A tryptophan lies on a strand of the Pseudomonas fimbrial assembly protein, within a site that also includes a glycine-rich stretch and several acidic side chains. This protein is the target for a series of variants of a 70-residue minibinder. Nothing here is measured in a lab: structures and outcomes alike are computed.

Target sequence: MSRETLVMKLFKFVAPLWAMTLTPAFAVNAVHHDLQLSATVKAAEFRVDPIGHWPERTRLTYLPEADDFSEFSRDLDIKSTVGGVQVRQTSNFRLVDENNQVNEELDLLVAISGAGGAGGLVPGDGTPLVLMEAPGWADFNVALWTERAIPPGQRLTPGSYSADLNLLFEVLAP

Starting binder sequence: LRLRLKPLRDDDLKVIVSPPDDPDNAIEIEVDLSKLPPEGITVVDEIDDEEYTVTIEYNENGVLVVFATN

Predicted complex (target, then binder):
């Protein structure tokens, strides 16, 4: 049946495990010896696991001297036996106020980088960033931050702002 | 090797490359993304007599990618 489950479990950073089991046959008769067969089918594996505590919600600290906010970062453990891995944003990662109006004074950015020397910025338009080009097992850092998009000397408008980050990790087909 | 990307103000990105077992012994590169040439940039430097090459560029899909090798 379809294995799109590995891809479709995207919001939870969990790859489903499946296995094909070969059952040895029992042959019993008056004149024969038993033949025991064994075979191992390695399970396909794709997982994206948080390292350490990943909060469901986090608050960026306002830095008055910079008139900007602190960054937030966490680490992931990514394993794939079936192909490379890429990541994309699946929703608008933008700050909105209490009235759902987009904050235009701050850009919101996501970078992912790690072992193997590969990384980049995850585009907001859904274009994927490739993290691994082949099967592998490595740790990655996910960093998010704000960047001022107003002229120097102007100050950010006071208010409460929030955003949702939705990352989709996908296996690259062989 | 280990690659870390750290944001800086005003379209600046800090790129940090280190041996996996010695994160404090790193090459640090600050890049002004608003001034990145169309072909990207390549920086070559050393850690403990080992040469590292770091490439920062936009790929064919317009995605900013960083690639480091030793």
């Amino acid at each position: 049946m379809s294995r799109e489950t590995l891809v479709m479990k995207l919001f939870k950073f969990v790859a489903p495990l499946w296995a094909m089991t070969l059952t040895p046959a029992f042959a019993v008769n008056a004149v024969h010896h038993d033949l025991q067969l064994s075979a191992t089918v390695k399970a396909a594996e794709f997982r994206v696991d948080p390292i350490g505590h990943w909060p469901e919600r986090t608050r960026l600290t306002y830095l008055p001297e910079a008139d900007d906010f602190s960054e937030f970062s966490r680490d992931l453990d990514i394993k794939s036996t079936v192909g490379g891995v890429q990541v994309r944003q699946t929703s608008n990662f933008r700050l909105v106020d209490e009235n759902n109006q987009v904050n235009e004074e701050l850009d919101l950015l996501v970078a992912i980088s790690g072992a193997g020397g590969a990384g980049g910025l995850v585009p907001g338009d859904g274009t994927p960033l490739v993290l691994m080009e082949a099967p592998g097992w490595a740790d990655f850092n996910v960093a998010l931050w704000t960047e001022r998009a107003i002229p120097p000397g102007q100050r950010l408008t006071p208010g409460s702002y929030s955003a949702d980050l939705n990352l989709l990790f996908e296996v690259l087909a062989p | 090797l280990r690659l870390r990307l750290k944001p800086l103000r005003d379209d600046d990105l800090k790129v940090i490359v280190s041996p996996p077992d010695d994160p404090d012994n790193a090459i640090e590169i600050e890049v002004d993304l608003s001034k990145l040439p169309p072909e990207g940039i390549t920086v070559v430097d050393e850690i403990d007599d080992e040469e590292y090459t770091v490439t920062i560029e936009y790929n064919e899909n317009g995605v900013l990618v960083v690639f480091a090798t030793n």

The binder's first and sixth strands form backbone hydrogen bonds along the target's glycine-rich stretch, from S113 to L121. Binder P7 rests against the tryptophan, W145, and binder R4 forms a salt bridge with target D75. Every change is made in the binder, and each design is compared with its parent, the best design up to that point.

What does L3F do in the first strand? The design is predicted to bind far more weakly. In the parent, L3 lies against target S113, G117 and A118, while its backbone hydrogen-bonds to S113 and G114. With phenylalanine, the binder has no reliable placement on the target. The rigid ring may fit poorly where the two backbones come so close.

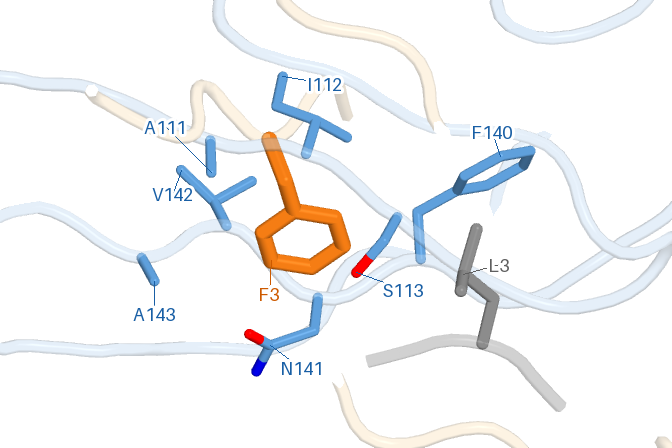
L3F is shown near target S113, N141 and A143, with the old side chain gray, the new one orange and target residues blue. Dashes in these pictures mark polar contacts in a single prediction; the discussion ignores those that don't recur across predictions.

How does a flexible, charged side chain fare there, in L3K? Predicted binding is again much weaker, and the bound arrangement is uncertain. The target serine, glycine and alanine that leucine covers offer no opposite charge to a lysine. Together, the two designs suggest that position 3 needs a nonpolar side chain of moderate size.

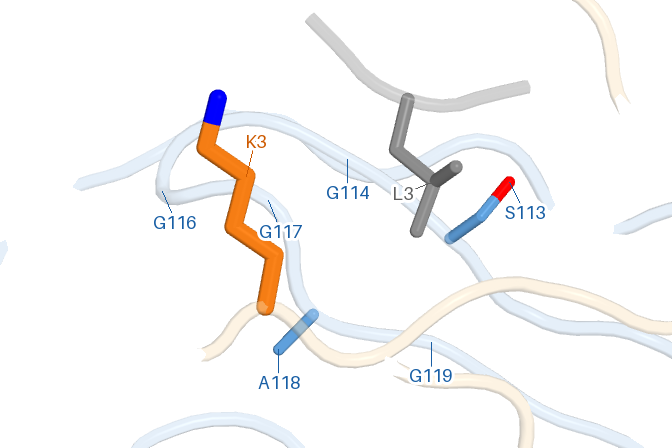
L3K is shown with target S113, G117 and A118.

What follows from D10G, in the loop after that strand? It is expected to reduce affinity sharply. Binder D10 only grazes target E147, so its contacts do not explain why the variant cannot be placed with confidence. One possibility is that glycine loosens a loop that helps position the strand.

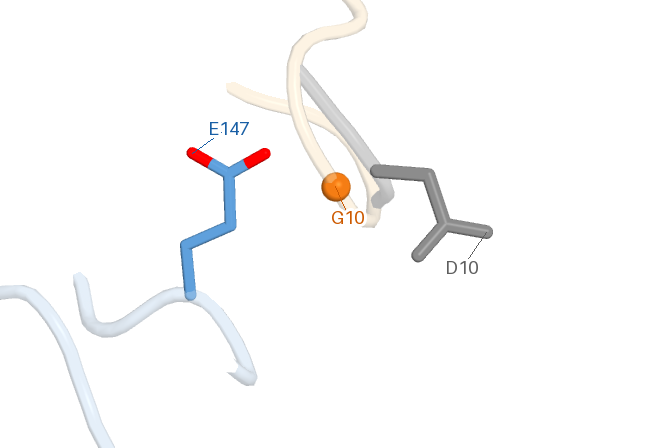
D10G is shown beside target E147.

What happens when both contacting strands change, in L8R/L64G? Predicted binding is greatly reduced, with no dependable model of the complex. Binder L8 has no lasting contact with the target, whereas L64 pairs its backbone with target L121 and also leans against it. Glycine removes that side chain and tends to destabilize strands, but the new arginine could share the responsibility.

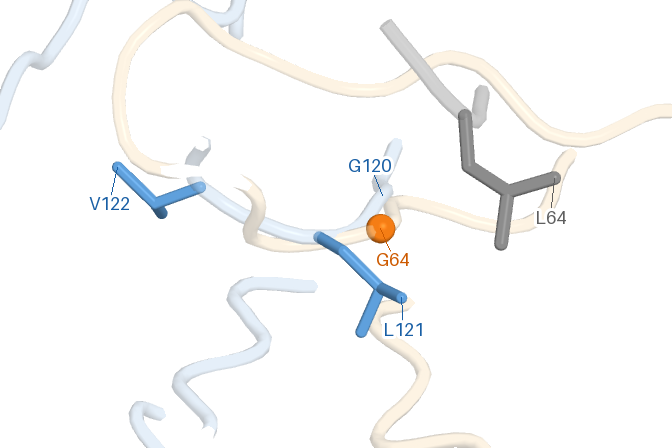
L64G is shown with target G120, L121 and V122.

Does V65A, in the sixth strand, make a difference? It does: the design is predicted to bind much more weakly. Binder V65 makes only light contact with target G119, G120 and L129, yet the alanine variant has no well-defined position. Valine favors an extended backbone, so it may support its neighbors L64 and V66, which pair with target L121 and G119.

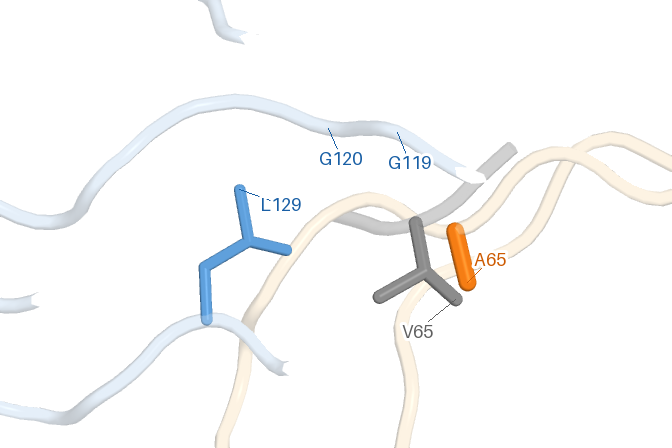
V65A is shown with target G119, G120 and L129.

What about L1V, at the binder's amino terminus? This design is predicted to bind more tightly, and it becomes the parent. Leucine only brushes target A115, G116 and G117, while valine settles against G117 and makes backbone hydrogen bonds with G116 and G117. The shorter, beta-branched side chain probably helps the terminus lie extended, lengthening the pairing between the chains.

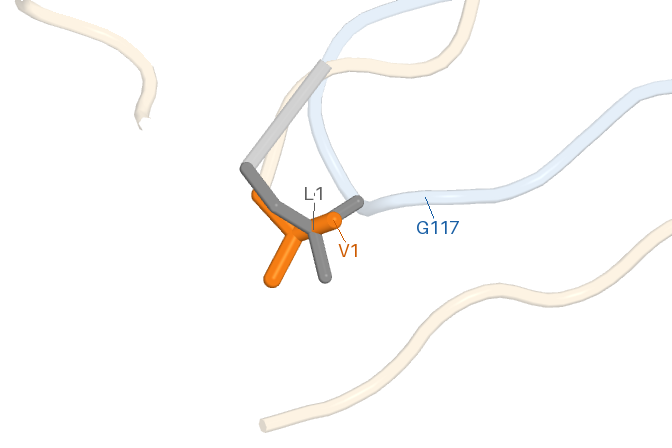
L1V is shown next to target G117.

How does the sixth strand respond to L64I/A68K? Predicted binding is far weaker. In the parent, these positions pair through their backbones with target L121 and G117, respectively; the variant gives no trustworthy contacts to compare. Isoleucine's branching might disturb the fit against L121, or lysine might be too long for alanine's place, and this design cannot tell which.

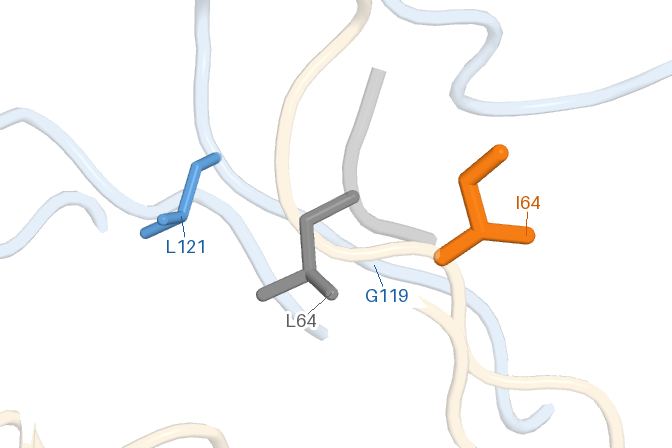
L64I is shown with target G119 and L121.

What comes of reversing a charge in the second strand, with D12K? The change is expected to enhance affinity, and it is carried forward with L1V. The aspartate has no consistent target contact, and the lysine just reaches target E147, without a salt bridge. The benefit is plausibly electrostatic: the binder's acidic run of D10, D11 and D12 lies near that glutamate, and lysine makes it less negative.

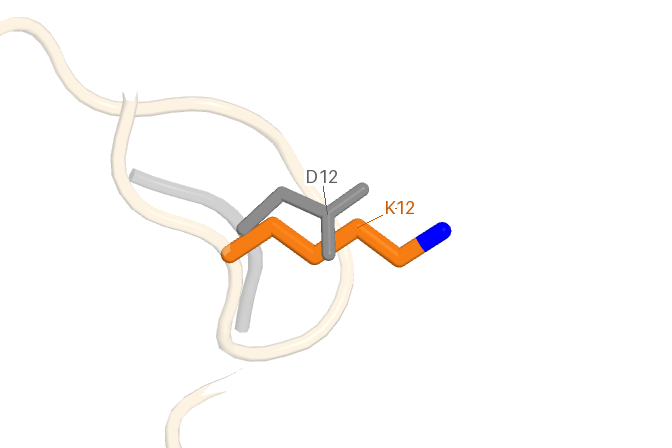
D12K is shown with no target residue close enough to be drawn.

Where does D11G/F67I lead? The design is predicted to bind far more weakly, and its placement is unresolved. In the parent, D11 has a backbone hydrogen bond with target E147 but also brings a like charge close to it, while F67 rests on target A118. A looser loop or a poor fit for isoleucine could be responsible; this design alone does not separate them.

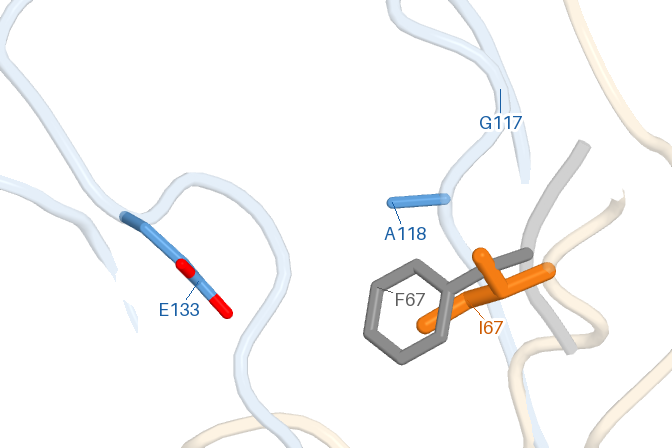
F67I is shown with target G117, A118 and E133.

What is the effect of L13M, in the second strand? Predicted binding is essentially unchanged, and the parent keeps its leucine. L13 sits against target W145, whereas methionine gives up that contact and only skims target L121. This suggests that the leucine's contact with the tryptophan adds little, or that another nonpolar side chain can make up for it.

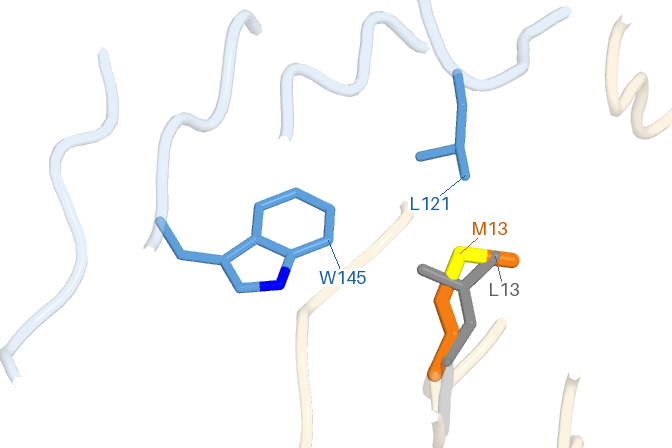
L13M is shown with target L121 and W145.

And R9M, at the end of the first strand? Predicted binding is reduced, so arginine stays. In this parent, binder R9 lies against target A66, a helix residue that methionine hardly reaches. Arginine's length may matter, and its positive charge may also suit a region that holds target D68 and E147.

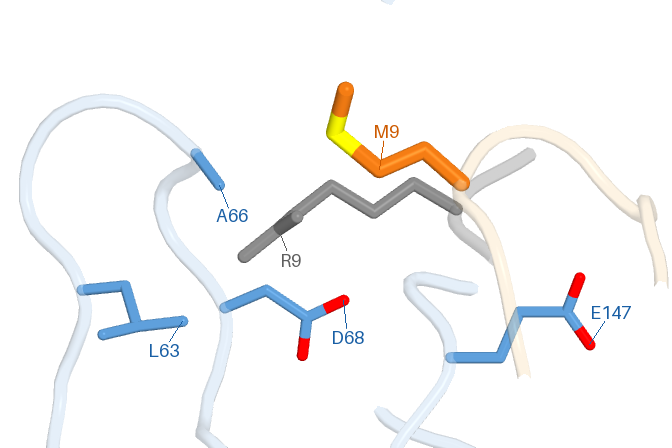
R9M is shown with target L63, A66, D68 and E147.

What does the pair D11G/F67K do? Predicted binding is stronger, and both changes pass into the new parent. Binder G11 keeps the backbone hydrogen bond to target E147 without the aspartate's repelling charge. K67 trades phenylalanine's contact with target A118 for a salt bridge with target E133, and binder R9 gains a salt bridge with target D68.

This design differs from D11G/F67I only at position 67, so with glycine at 11, lysine is clearly favored over isoleucine, probably because it can pair with the glutamate. Neither change is tested alone, however, so the gain over the parent belongs to the pair.

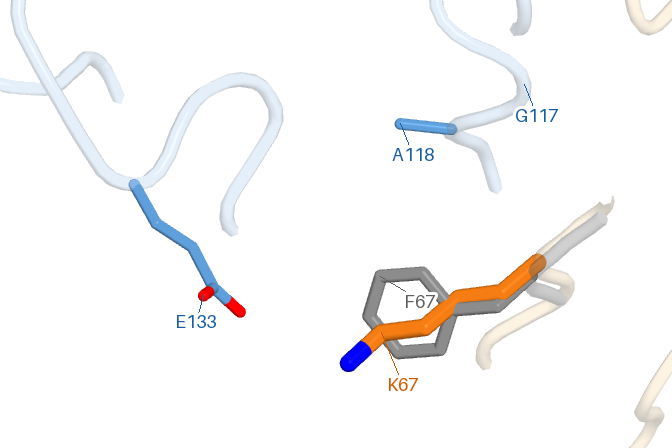
F67K is shown with target G117, A118 and E133.

How does an aromatic ring fare at position 9, in R9Y? It is expected to reduce affinity greatly. The parent's arginine now both touches target A66 and pairs with target D68, while the tyrosine variant has no convincing bound arrangement. Methionine and tyrosine differ in shape but are both neutral, which points to a preference for a long, positive side chain here.

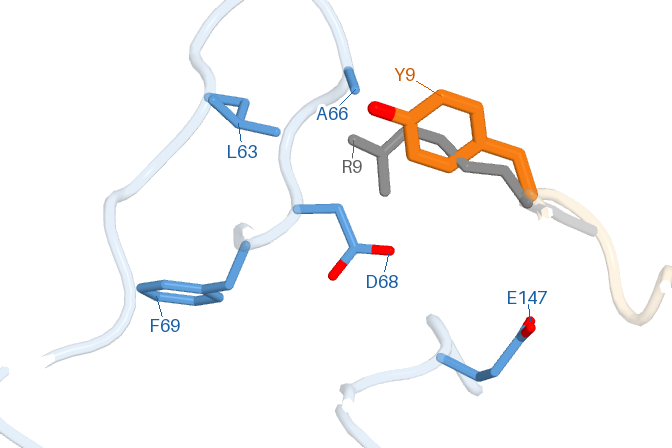
R9Y is shown with target A66, D68, F69 and E147.

What if the first strand's proline changes, in P7L? Predicted binding is much weaker, and the complex cannot be modelled reliably. Binder P7 nestles against target E71 and W145. Although leucine is generally more at home in a strand, proline's compact ring may fit the tryptophan better, and its restricted backbone may set the strand's course.

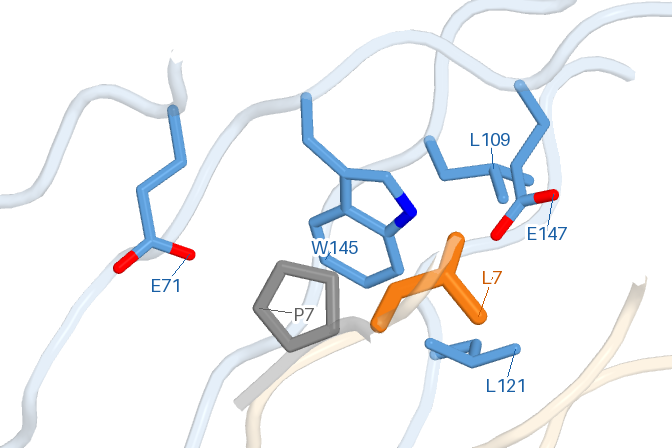
P7L is shown with target E71, L109, L121 and W145.

What results from D10N/K67R? Predicted binding is about the same, so neither change is kept. Binder N10 makes a backbone hydrogen bond with target E147, which the aspartate only grazes. R67 lies against target A118 instead of pairing with E133, and binder R9 gains a hydrogen bond to the backbone of target F69. These gains and losses may cancel, or each may be small.

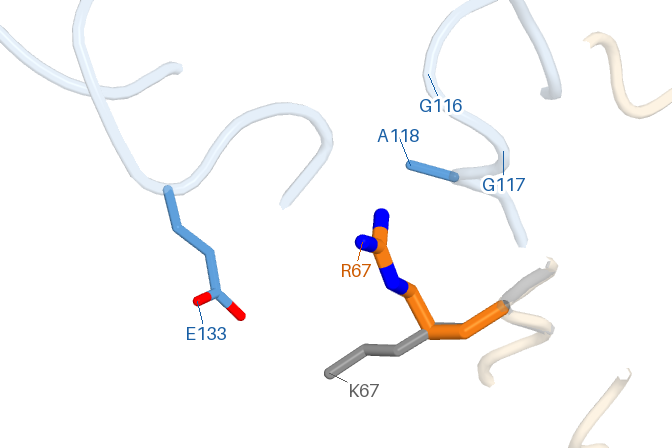
K67R is shown with target G116, G117, A118 and E133.

The best design overall carries L1V/D11G/D12K/F67K. It is predicted to bind far more tightly than the starting binder, and its interface is modelled with confidence.

Its sequence is: VRLRLKPLRDGKLKVIVSPPDDPDNAIEIEVDLSKLPPEGITVVDEIDDEEYTVTIEYNENGVLVVKATN

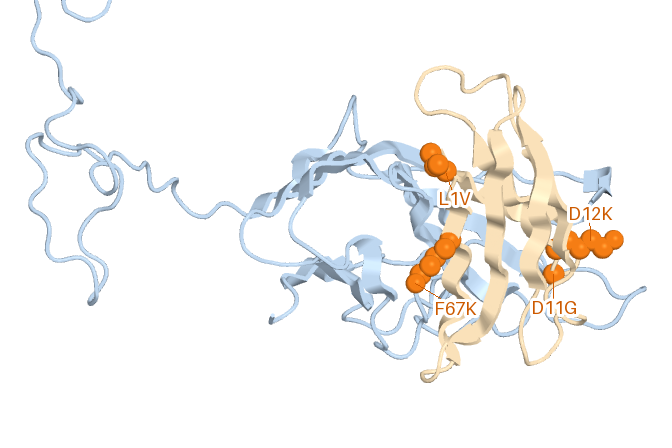
The whole final complex is shown with the target pale blue, the binder pale orange and the side chains that differ from the start as orange spheres.

Against this target, the predictions favor a binder that pairs its backbone with the glycine-rich stretch, through binder positions 1, 3, 5, 64, 66 and 68. Small to medium nonpolar side chains suit these places: valine at 1 and 66, leucine at 3, 5 and 64, and alanine at 68. Proline is favored at 7, against target W145, while position 13 accepts leucine or methionine. Binder R4 pairs with target D75, and binder V63 covers target P123, T127 and L129, though these binder positions, like 5 and 66, are never varied.

Around that core, the predictions favor charges that complement the target's acids. That means arginine at binder position 9 for target D68, lysine at 12 near target E147, and lysine at 67 for target E133, together with glycine at 11. They disfavor phenylalanine or lysine at 3, leucine at 7, methionine or tyrosine at 9, glycine at 10, alanine at 65 and, alongside G11, isoleucine at 67. Changes at 8, 64 and 68 call for caution too, although the evidence there comes only from paired changes.